Target, a DUF3081 domain-containing protein from Gammaproteobacteria: MALHKYLSIFNRVIEHGERRNDKYHSHGLTAWHDFEGYTCFIGYRELTMTIYFHNKYTYDTPDRQTLTEFETLIDQLTNDKAFHG

Starting nanobody: DVQLVESGGGLVQPGGSLRLSCAASGRINIDTTMGWFRQAPGKEREFVVAIFGAFKPRDAVSLEGRFTISRDNAKNTVYLQINSLRPEDTAVYYCASTDSEDLDYSSRESYYDYWGQGTLVTVSS

Modelled complex:
Amino acid sequence: MALHKYLSIFNRVIEHGERRNDKYHSHGLTAWHDFEGYTCFIGYRELTMTIYFHNKYTYDTPDRQTLTEFETLIDQLTNDKAFHG
Amino acid sequence: DVQLVESGGGLVQPGGSLRLSCAASGRINIDTTMGWFRQAPGKEREFVVAIFGAFKPRDAVSLEGRFTISRDNAKNTVYLQINSLRPEDTAVYYCASTDSEDLDYSSRESYYDYWGQGTLVTVSS
Repeated sequence: MALHKYLSIFNRVIEHGERRNDKYHSHGLTAWHDFEGYTCFIGYRELTMTIYFHNKYTYDTPDRQTLTEFETLIDQLTNDKAFHG
Repeated sequence: DVQLVESGGGLVQPGGSLRLSCAASGRINIDTTMGWFRQAPGKEREFVVAIFGAFKPRDAVSLEGRFTISRDNAKNTVYLQINSLRPEDTAVYYCASTDSEDLDYSSRESYYDYWGQGTLVTVSS
């Protein structure tokens, strides 16, 4: 349900980010996807958010502080007019 | 308002390939979901595949991976690559778009706000 904001940010990192080793970097985030585009990834430090086919998702970090920082950054970018254009 | 124009349809042999294009103009951006549908004669329009930026929220499993969507944001154009064509793929192919945020419904006709006029693909022996 709330995945649209994450995917919107993901798409902007892919479109406008700096490409290094098949990953895209912008604003402290890393974005990449599988070969077909059905699974996409958003990285922040040690955290990876994975978004799956049929709009399912997981996080891979046990560290609540890193997750809180990630969610804060997502909210900041969602409200950043320069980032959204 | 968004205008969508499909092209690339035609007559092809079974087992062949075809690439359809959908040129988008008007109020379109990176947050616009694009989809392909098709309608065979005498049948209801059915979902083929959708794309949201670089993410593909849905495809029709029954098409066995023979249909690949891609997007060129610089040209505001979405493509549908159709491989291993079969006679049952004969249909008018439609491009559709929406800015709706609920990607769970991207396989439904009612999800899309704008539609192209369609391009005919005919597969014959």

The site comprised a helical face (target H4 to E15) and neighbouring strands and loops, notably target E36 to C40 and I51 to N55. CDR2 spanned both parts, flanked by CDR1 and CDR3. Numbering is sequential along each chain, not by an antibody scheme, and residues are the binder's unless labelled as target. All structures and binding effects here were computed, not observed. Each step modified the best design so far, termed the parent.

## Step 1: E101L and D104S

In CDR3, E101 rested against target H4, and D104 hydrogen-bonded to target N55. Together, the swaps made predicted binding much weaker. No reliable pose emerged, so the cost of removing either carboxylate remained unclear.

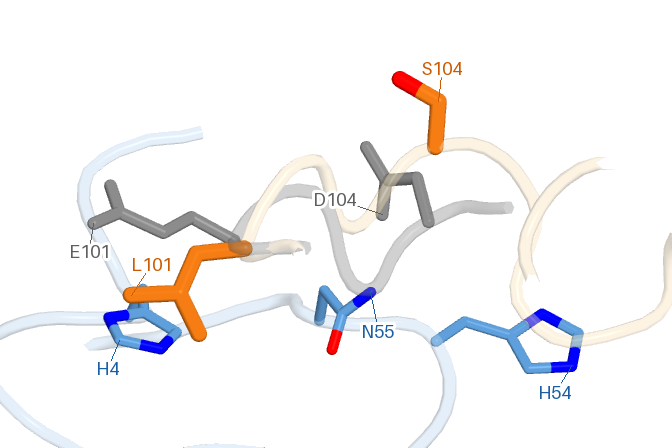
E101L and D104S overlaid on the parent's pose, with old side chains gray, new ones orange and target H4, H54 and N55 blue. Throughout, dashed lines are the polar contacts of just the one model drawn; some don't hold up in repeat predictions, and the text doesn't count them.

## Step 2: K56H and D59Y

In CDR2, K56 hydrogen-bonded to the backbone of target E36 and G37, and D59 to target Y38. The pair was likely very detrimental to binding. The variant could not be placed confidently, perhaps because the new rings crowded this target loop.

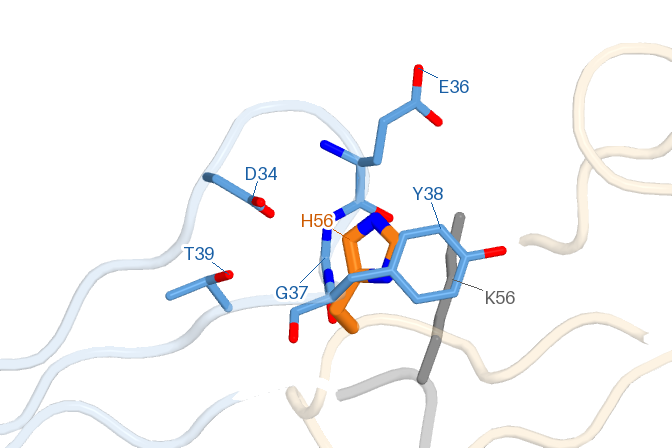
K56H overlaid on the parent's pose near target E36, G37 and Y38.

## Step 3: F52Y

F52 in CDR2 packed against target H4, L7 and S8, its backbone bonding to target N11. In predicted binding, the variant was severely impaired. Its pose was uncertain, suggesting that this snug helical contact could not accommodate an added hydroxyl.

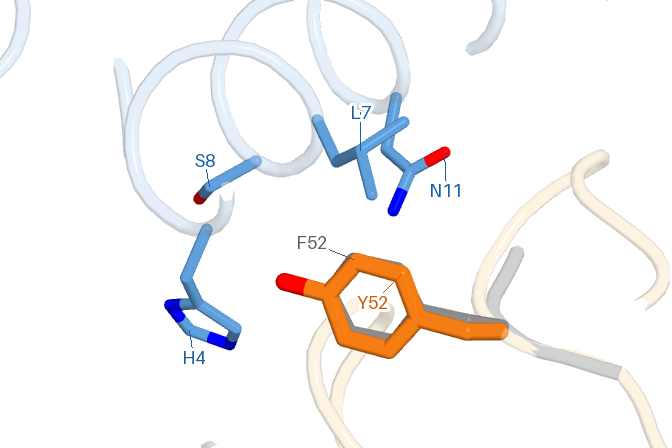
F52Y with target H4, L7, S8 and N11.

## Step 4: K56V and S107D

K56 lay along target E36 to Y38, whereas S107 in CDR3 had no lasting contact. The variant was expected to bind more tightly and became the parent. V56 lost target E36 but kept the backbone bond to target G37 and packing against target G37 and Y38. A β-branched residue may have steadied that backbone pairing, although neither swap was tested alone.

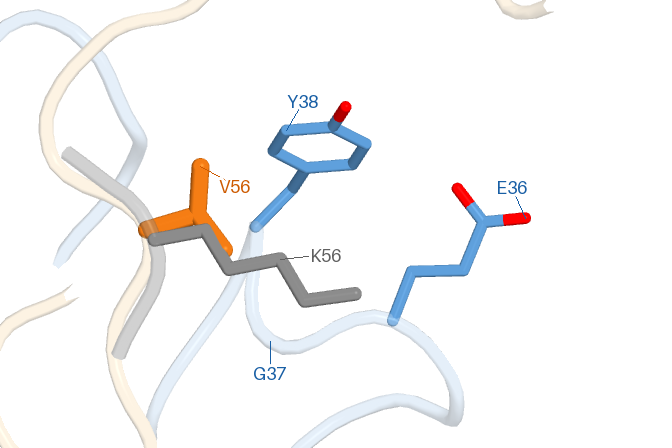
K56V with target E36, G37 and Y38.

## Step 5: P57Y and L103Y

P57 in CDR2 shared a backbone hydrogen bond with target H54, and L103 in CDR3 grazed target L7 and N55. The swaps made modelled binding far weaker. Y57 met target F53 and H54, and Y103 met target L3, H4 and L7, but F55 lost target I51 and D59 lost target Y38. The bulky rings may have gained contacts by unseating CDR2.

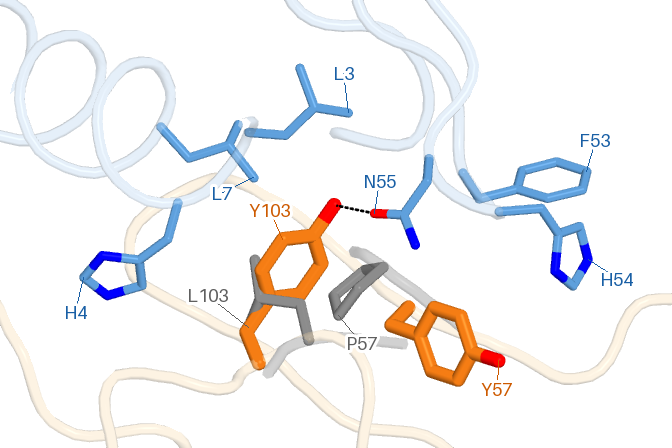
P57Y and L103Y with target L3, H4, L7, F53 and H54.

## Step 6: I30S

I30 in CDR1 lay across target N11, R12 and E15. The swap was predicted to be highly detrimental. S30 contacted only target N11, and the salt bridge from D31 to target R12 disappeared. Isoleucine's bulk probably covered the aliphatic stems of these polar residues and helped position the arginine.

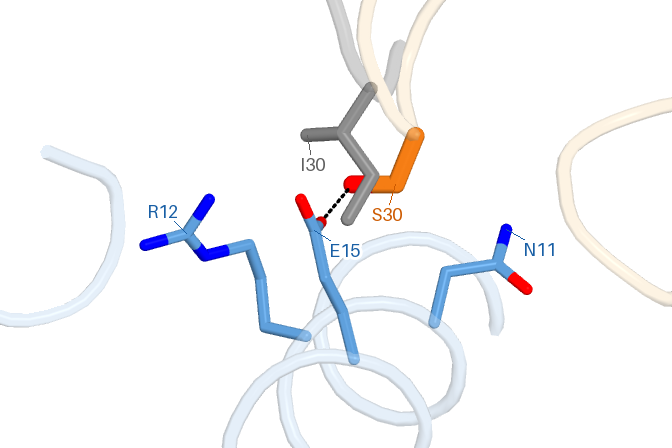
I30S with target N11, R12 and E15.

## Step 7: T33V and R58G

T33 in CDR1 had no persistent contact, while R58 in CDR2 hydrogen-bonded to target H54. Computed binding was improved, and both swaps were kept. V33 remained off the interface, G58 only brushed target F53, and P57 also lost its bond to target H54. The contacts did not explain the gain.

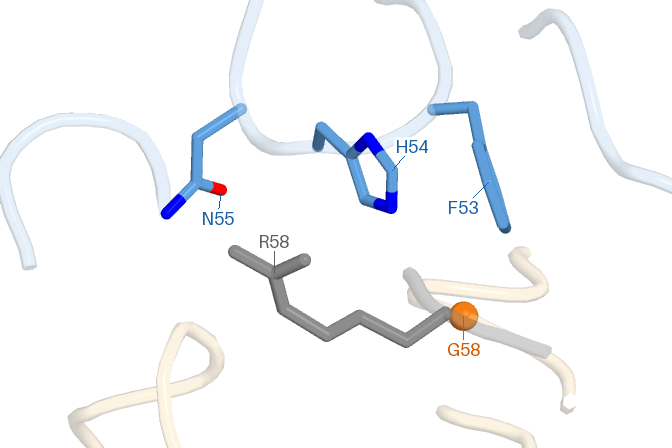
R58G with target F53, H54 and N55.

## Step 8: R108S

R108 in CDR3 did not engage the target consistently. The variant was expected to bind about as tightly as the parent, which was retained. Serine likewise found no partner, consistent with a position outside the interface.

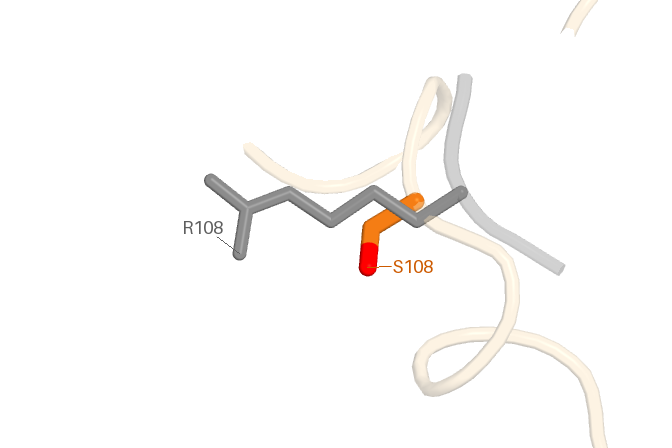
R108S, with no target residue near enough to draw.

## Step 9: G53L and F55N

In CDR2, G53 skimmed target N11, and F55 nestled among target L7, C40, I51 and Y52. The swaps made predicted binding much weaker. No dependable pose resulted. Asparagine probably suited the largely hydrophobic pocket poorly, and leucine may have lacked room.

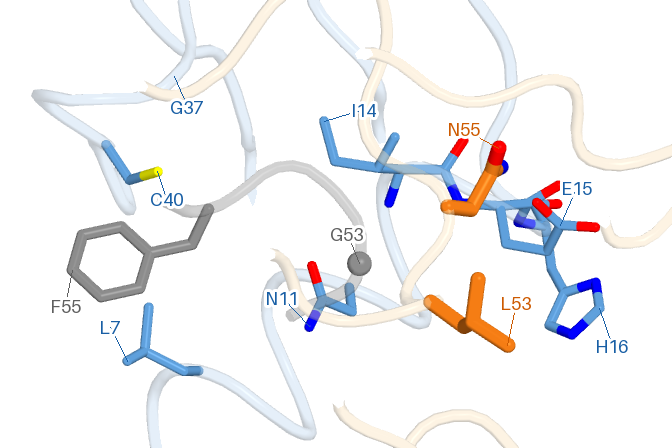
G53L and F55N overlaid on the parent's pose near target L7, N11 and C40.

## Step 10: D31Y and D59R

D31 in CDR1 hydrogen-bonded to target S8 and formed a salt bridge with target R12, while D59 contacted target Y38 and F53. The pair was likely very harmful to binding. Y31 reached target H84 but lost the aspartate's bonds, R59 kept only target Y38, and F52 lost target S8. The broken charge pair was a plausible cause, though not an isolated one.

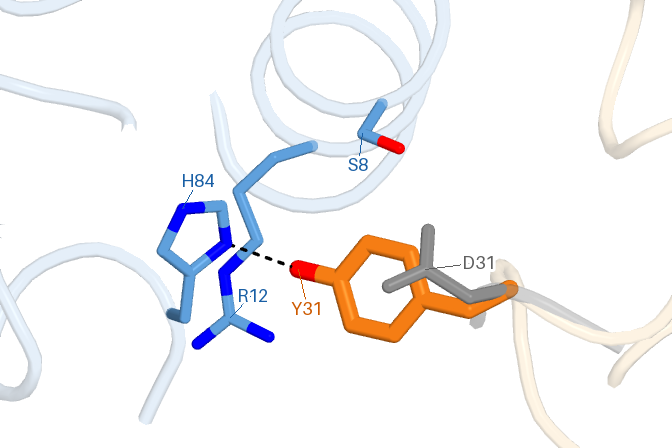
D31Y with target S8, R12 and H84.

## Step 11: F52Y and G53S

F52 sat against target H4, L7 and S8, with G53 just reaching target N11. Modelled binding was greatly impaired. The pose was unresolved, as with F52Y alone, so serine apparently offered no rescue.

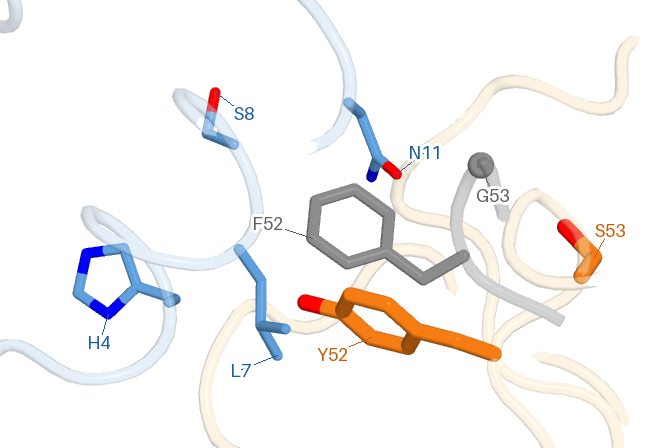
F52Y and G53S with target H4, L7, S8 and N11.

## Step 12: D31P and F52L

D31 and F52 together held the helix from target H4 to R12. The variant was expected to bind far more weakly than the parent. It had no trustworthy placement. Proline removed a charge and leucine a flat aromatic surface, and either loss could have been responsible.

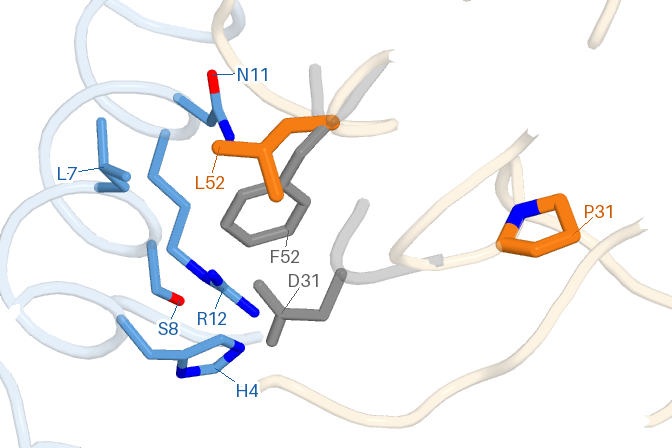
D31P and F52L overlaid on the parent's pose near target H4, L7, S8 and R12.

## Step 13: P57L

P57 now made only glancing contact with target F53 and H54. The swap made predicted binding stronger and was carried forward. L57 packed against target F53, A60 gained target Y38 and L103 gained target H4, while A54 lost target H33 and D59 lost target Y38. Better hydrophobic cover of the target phenylalanine probably helped outweigh these losses.

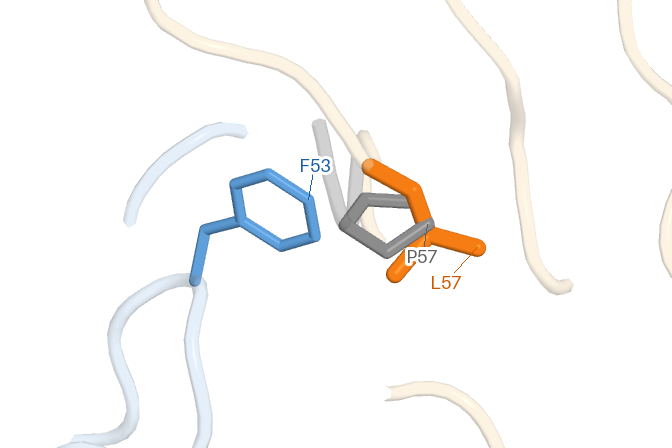
P57L with target F53.

## Step 14: A54V and V56K

In CDR2, A54 touched target F10 and bonded through its backbone to target N11, while V56 lay against target G37 and Y38. The pair was likely strongly detrimental. V54 added target I14 and K56 regained target E36, but F55 lost target I51 and Y52, and L57 lost target F53. Extra bulk on either side may have displaced F55.

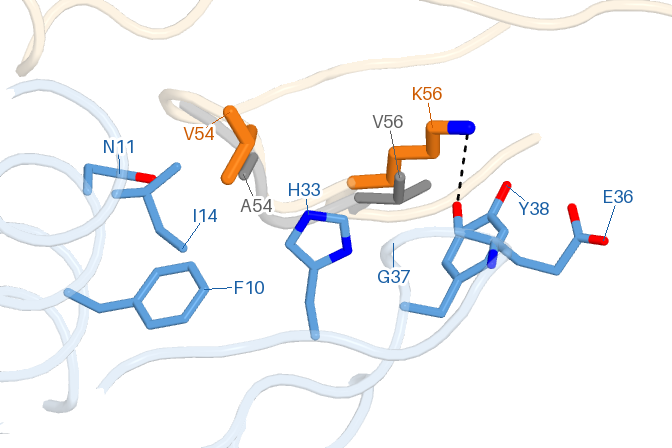
A54V and V56K with target F10, N11, I14 and E36 to Y38.

## Step 15: N29T and R108S

Neither N29 in CDR1 nor R108 contacted the target steadily. In predicted binding, the variant was essentially unchanged, and the parent stood. The replacements also stayed unengaged, which probably explained the tolerance.

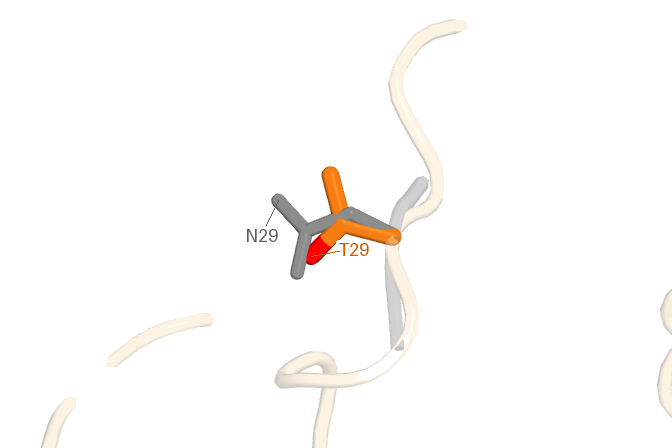
N29T, with no target residue within drawing distance.

## Step 16: L103R

L103 leaned on target H4. The variant was expected to bind much more weakly. R103 scarcely reached that histidine, L57 lost target F53, and D104 no longer packed against target N55. A long, charged side chain seemed a poor substitute for compact nonpolar packing.

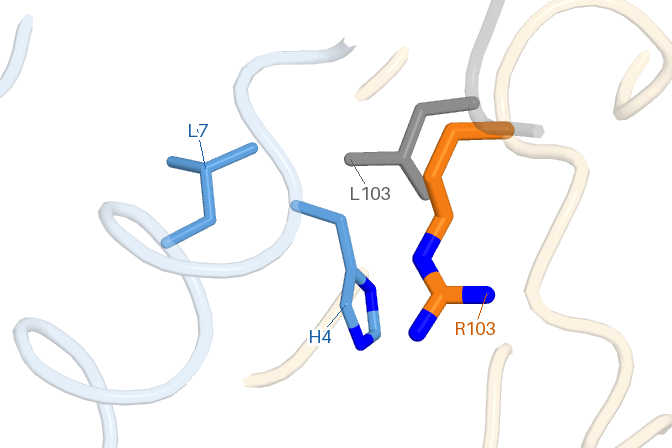
L103R with target H4 and L7.

## Step 17: E101S and L103F

E101 and L103 both packed against target H4. The swaps made computed binding far weaker. Both replacements kept that contact and F103 added target L7, but packing was lost between L57 and target F53, A60 and target Y38, and D104 and target N55. As in step 5, a ring at 103 may have shifted the binder, although each case involved a second swap.

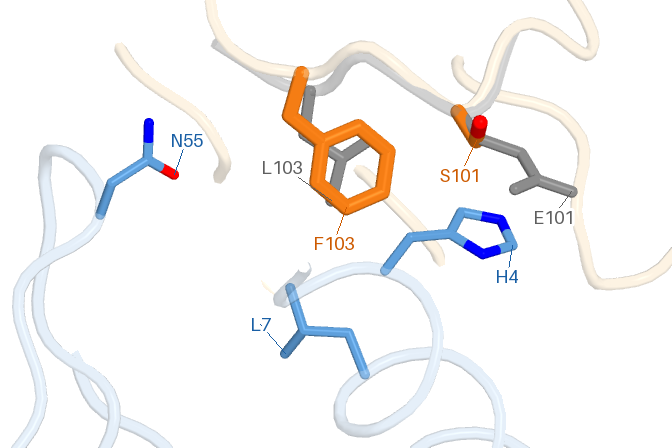
E101S and L103F with target H4, L7 and N55.

## Step 18: Y105E and S106G

In CDR3, Y105 had no stable contact, and S106 lightly touched target F53. The pair was likely beneficial for binding and was adopted. Neither position gained contacts, but D104 now hydrogen-bonded to target H54 and D107 packed against target F53. Meanwhile, I30 lost packing against target N11, as did N73 against target E15. The benefit was probably indirect, arising from a resettled CDR3.

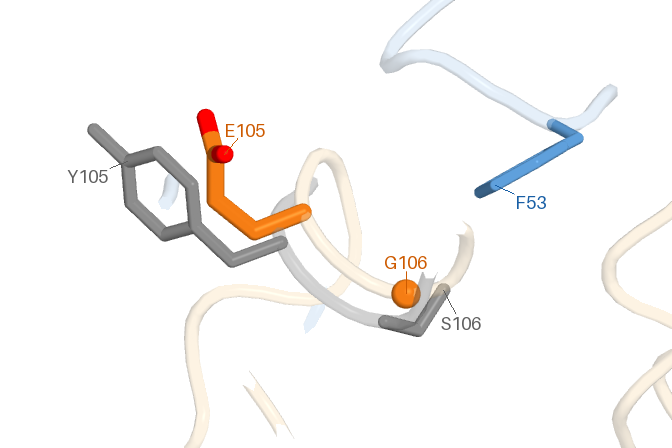
Y105E and S106G with target F53.

## Resulting design and site preferences

The best design carried T33V, K56V, P57L, R58G, Y105E, S106G and S107D. It was predicted to bind far better than the start, with a confidently modelled interface.

Final sequence: DVQLVESGGGLVQPGGSLRLSCAASGRINIDTVMGWFRQAPGKEREFVVAIFGAFVLGDAVSLEGRFTISRDNAKNTVYLQINSLRPEDTAVYYCASTDSEDLDEGDRESYYDYWGQGTLVTVSS

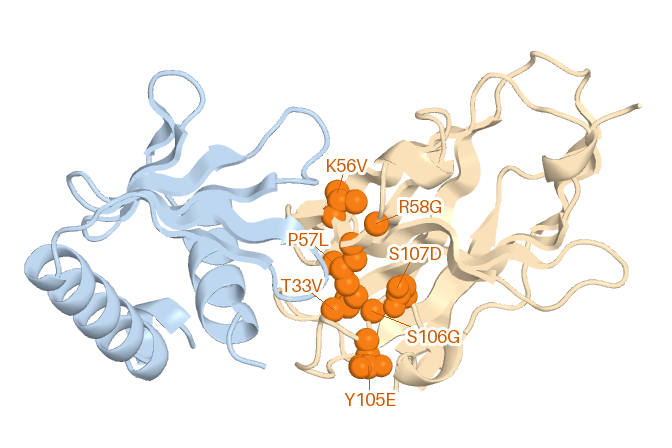
The final complex, with the target pale blue, the binder pale orange and side chains differing from the start as orange spheres.

The predictions favored a hydrophobic CDR2 core: phenylalanine at 52 against the target helix, phenylalanine at 55 among target L7, C40, I51 and Y52, and small residues between them. They also favored aliphatic side chains at 56 beside target G37 and Y38, at 57 on target F53, at 30 over target R12 and E15, and at 103, alongside E101, on target H4. Polar anchors surrounded this core, with D31 engaging target S8 and R12, framework N73 engaging target E15, and D104 and D107 engaging target H54.

Single swaps argued against tyrosine at 52, serine at 30 and arginine at 103. Paired swaps argued, less specifically, against removing the interface acids, making 55 polar, enlarging 53 or 54, and placing aromatic rings at 103. Positions 29 and 108 tolerated the swaps tried. Overall, new contacts did not improve predicted binding when they came at the expense of the packing of F55 or L57, or of the D31 salt bridge.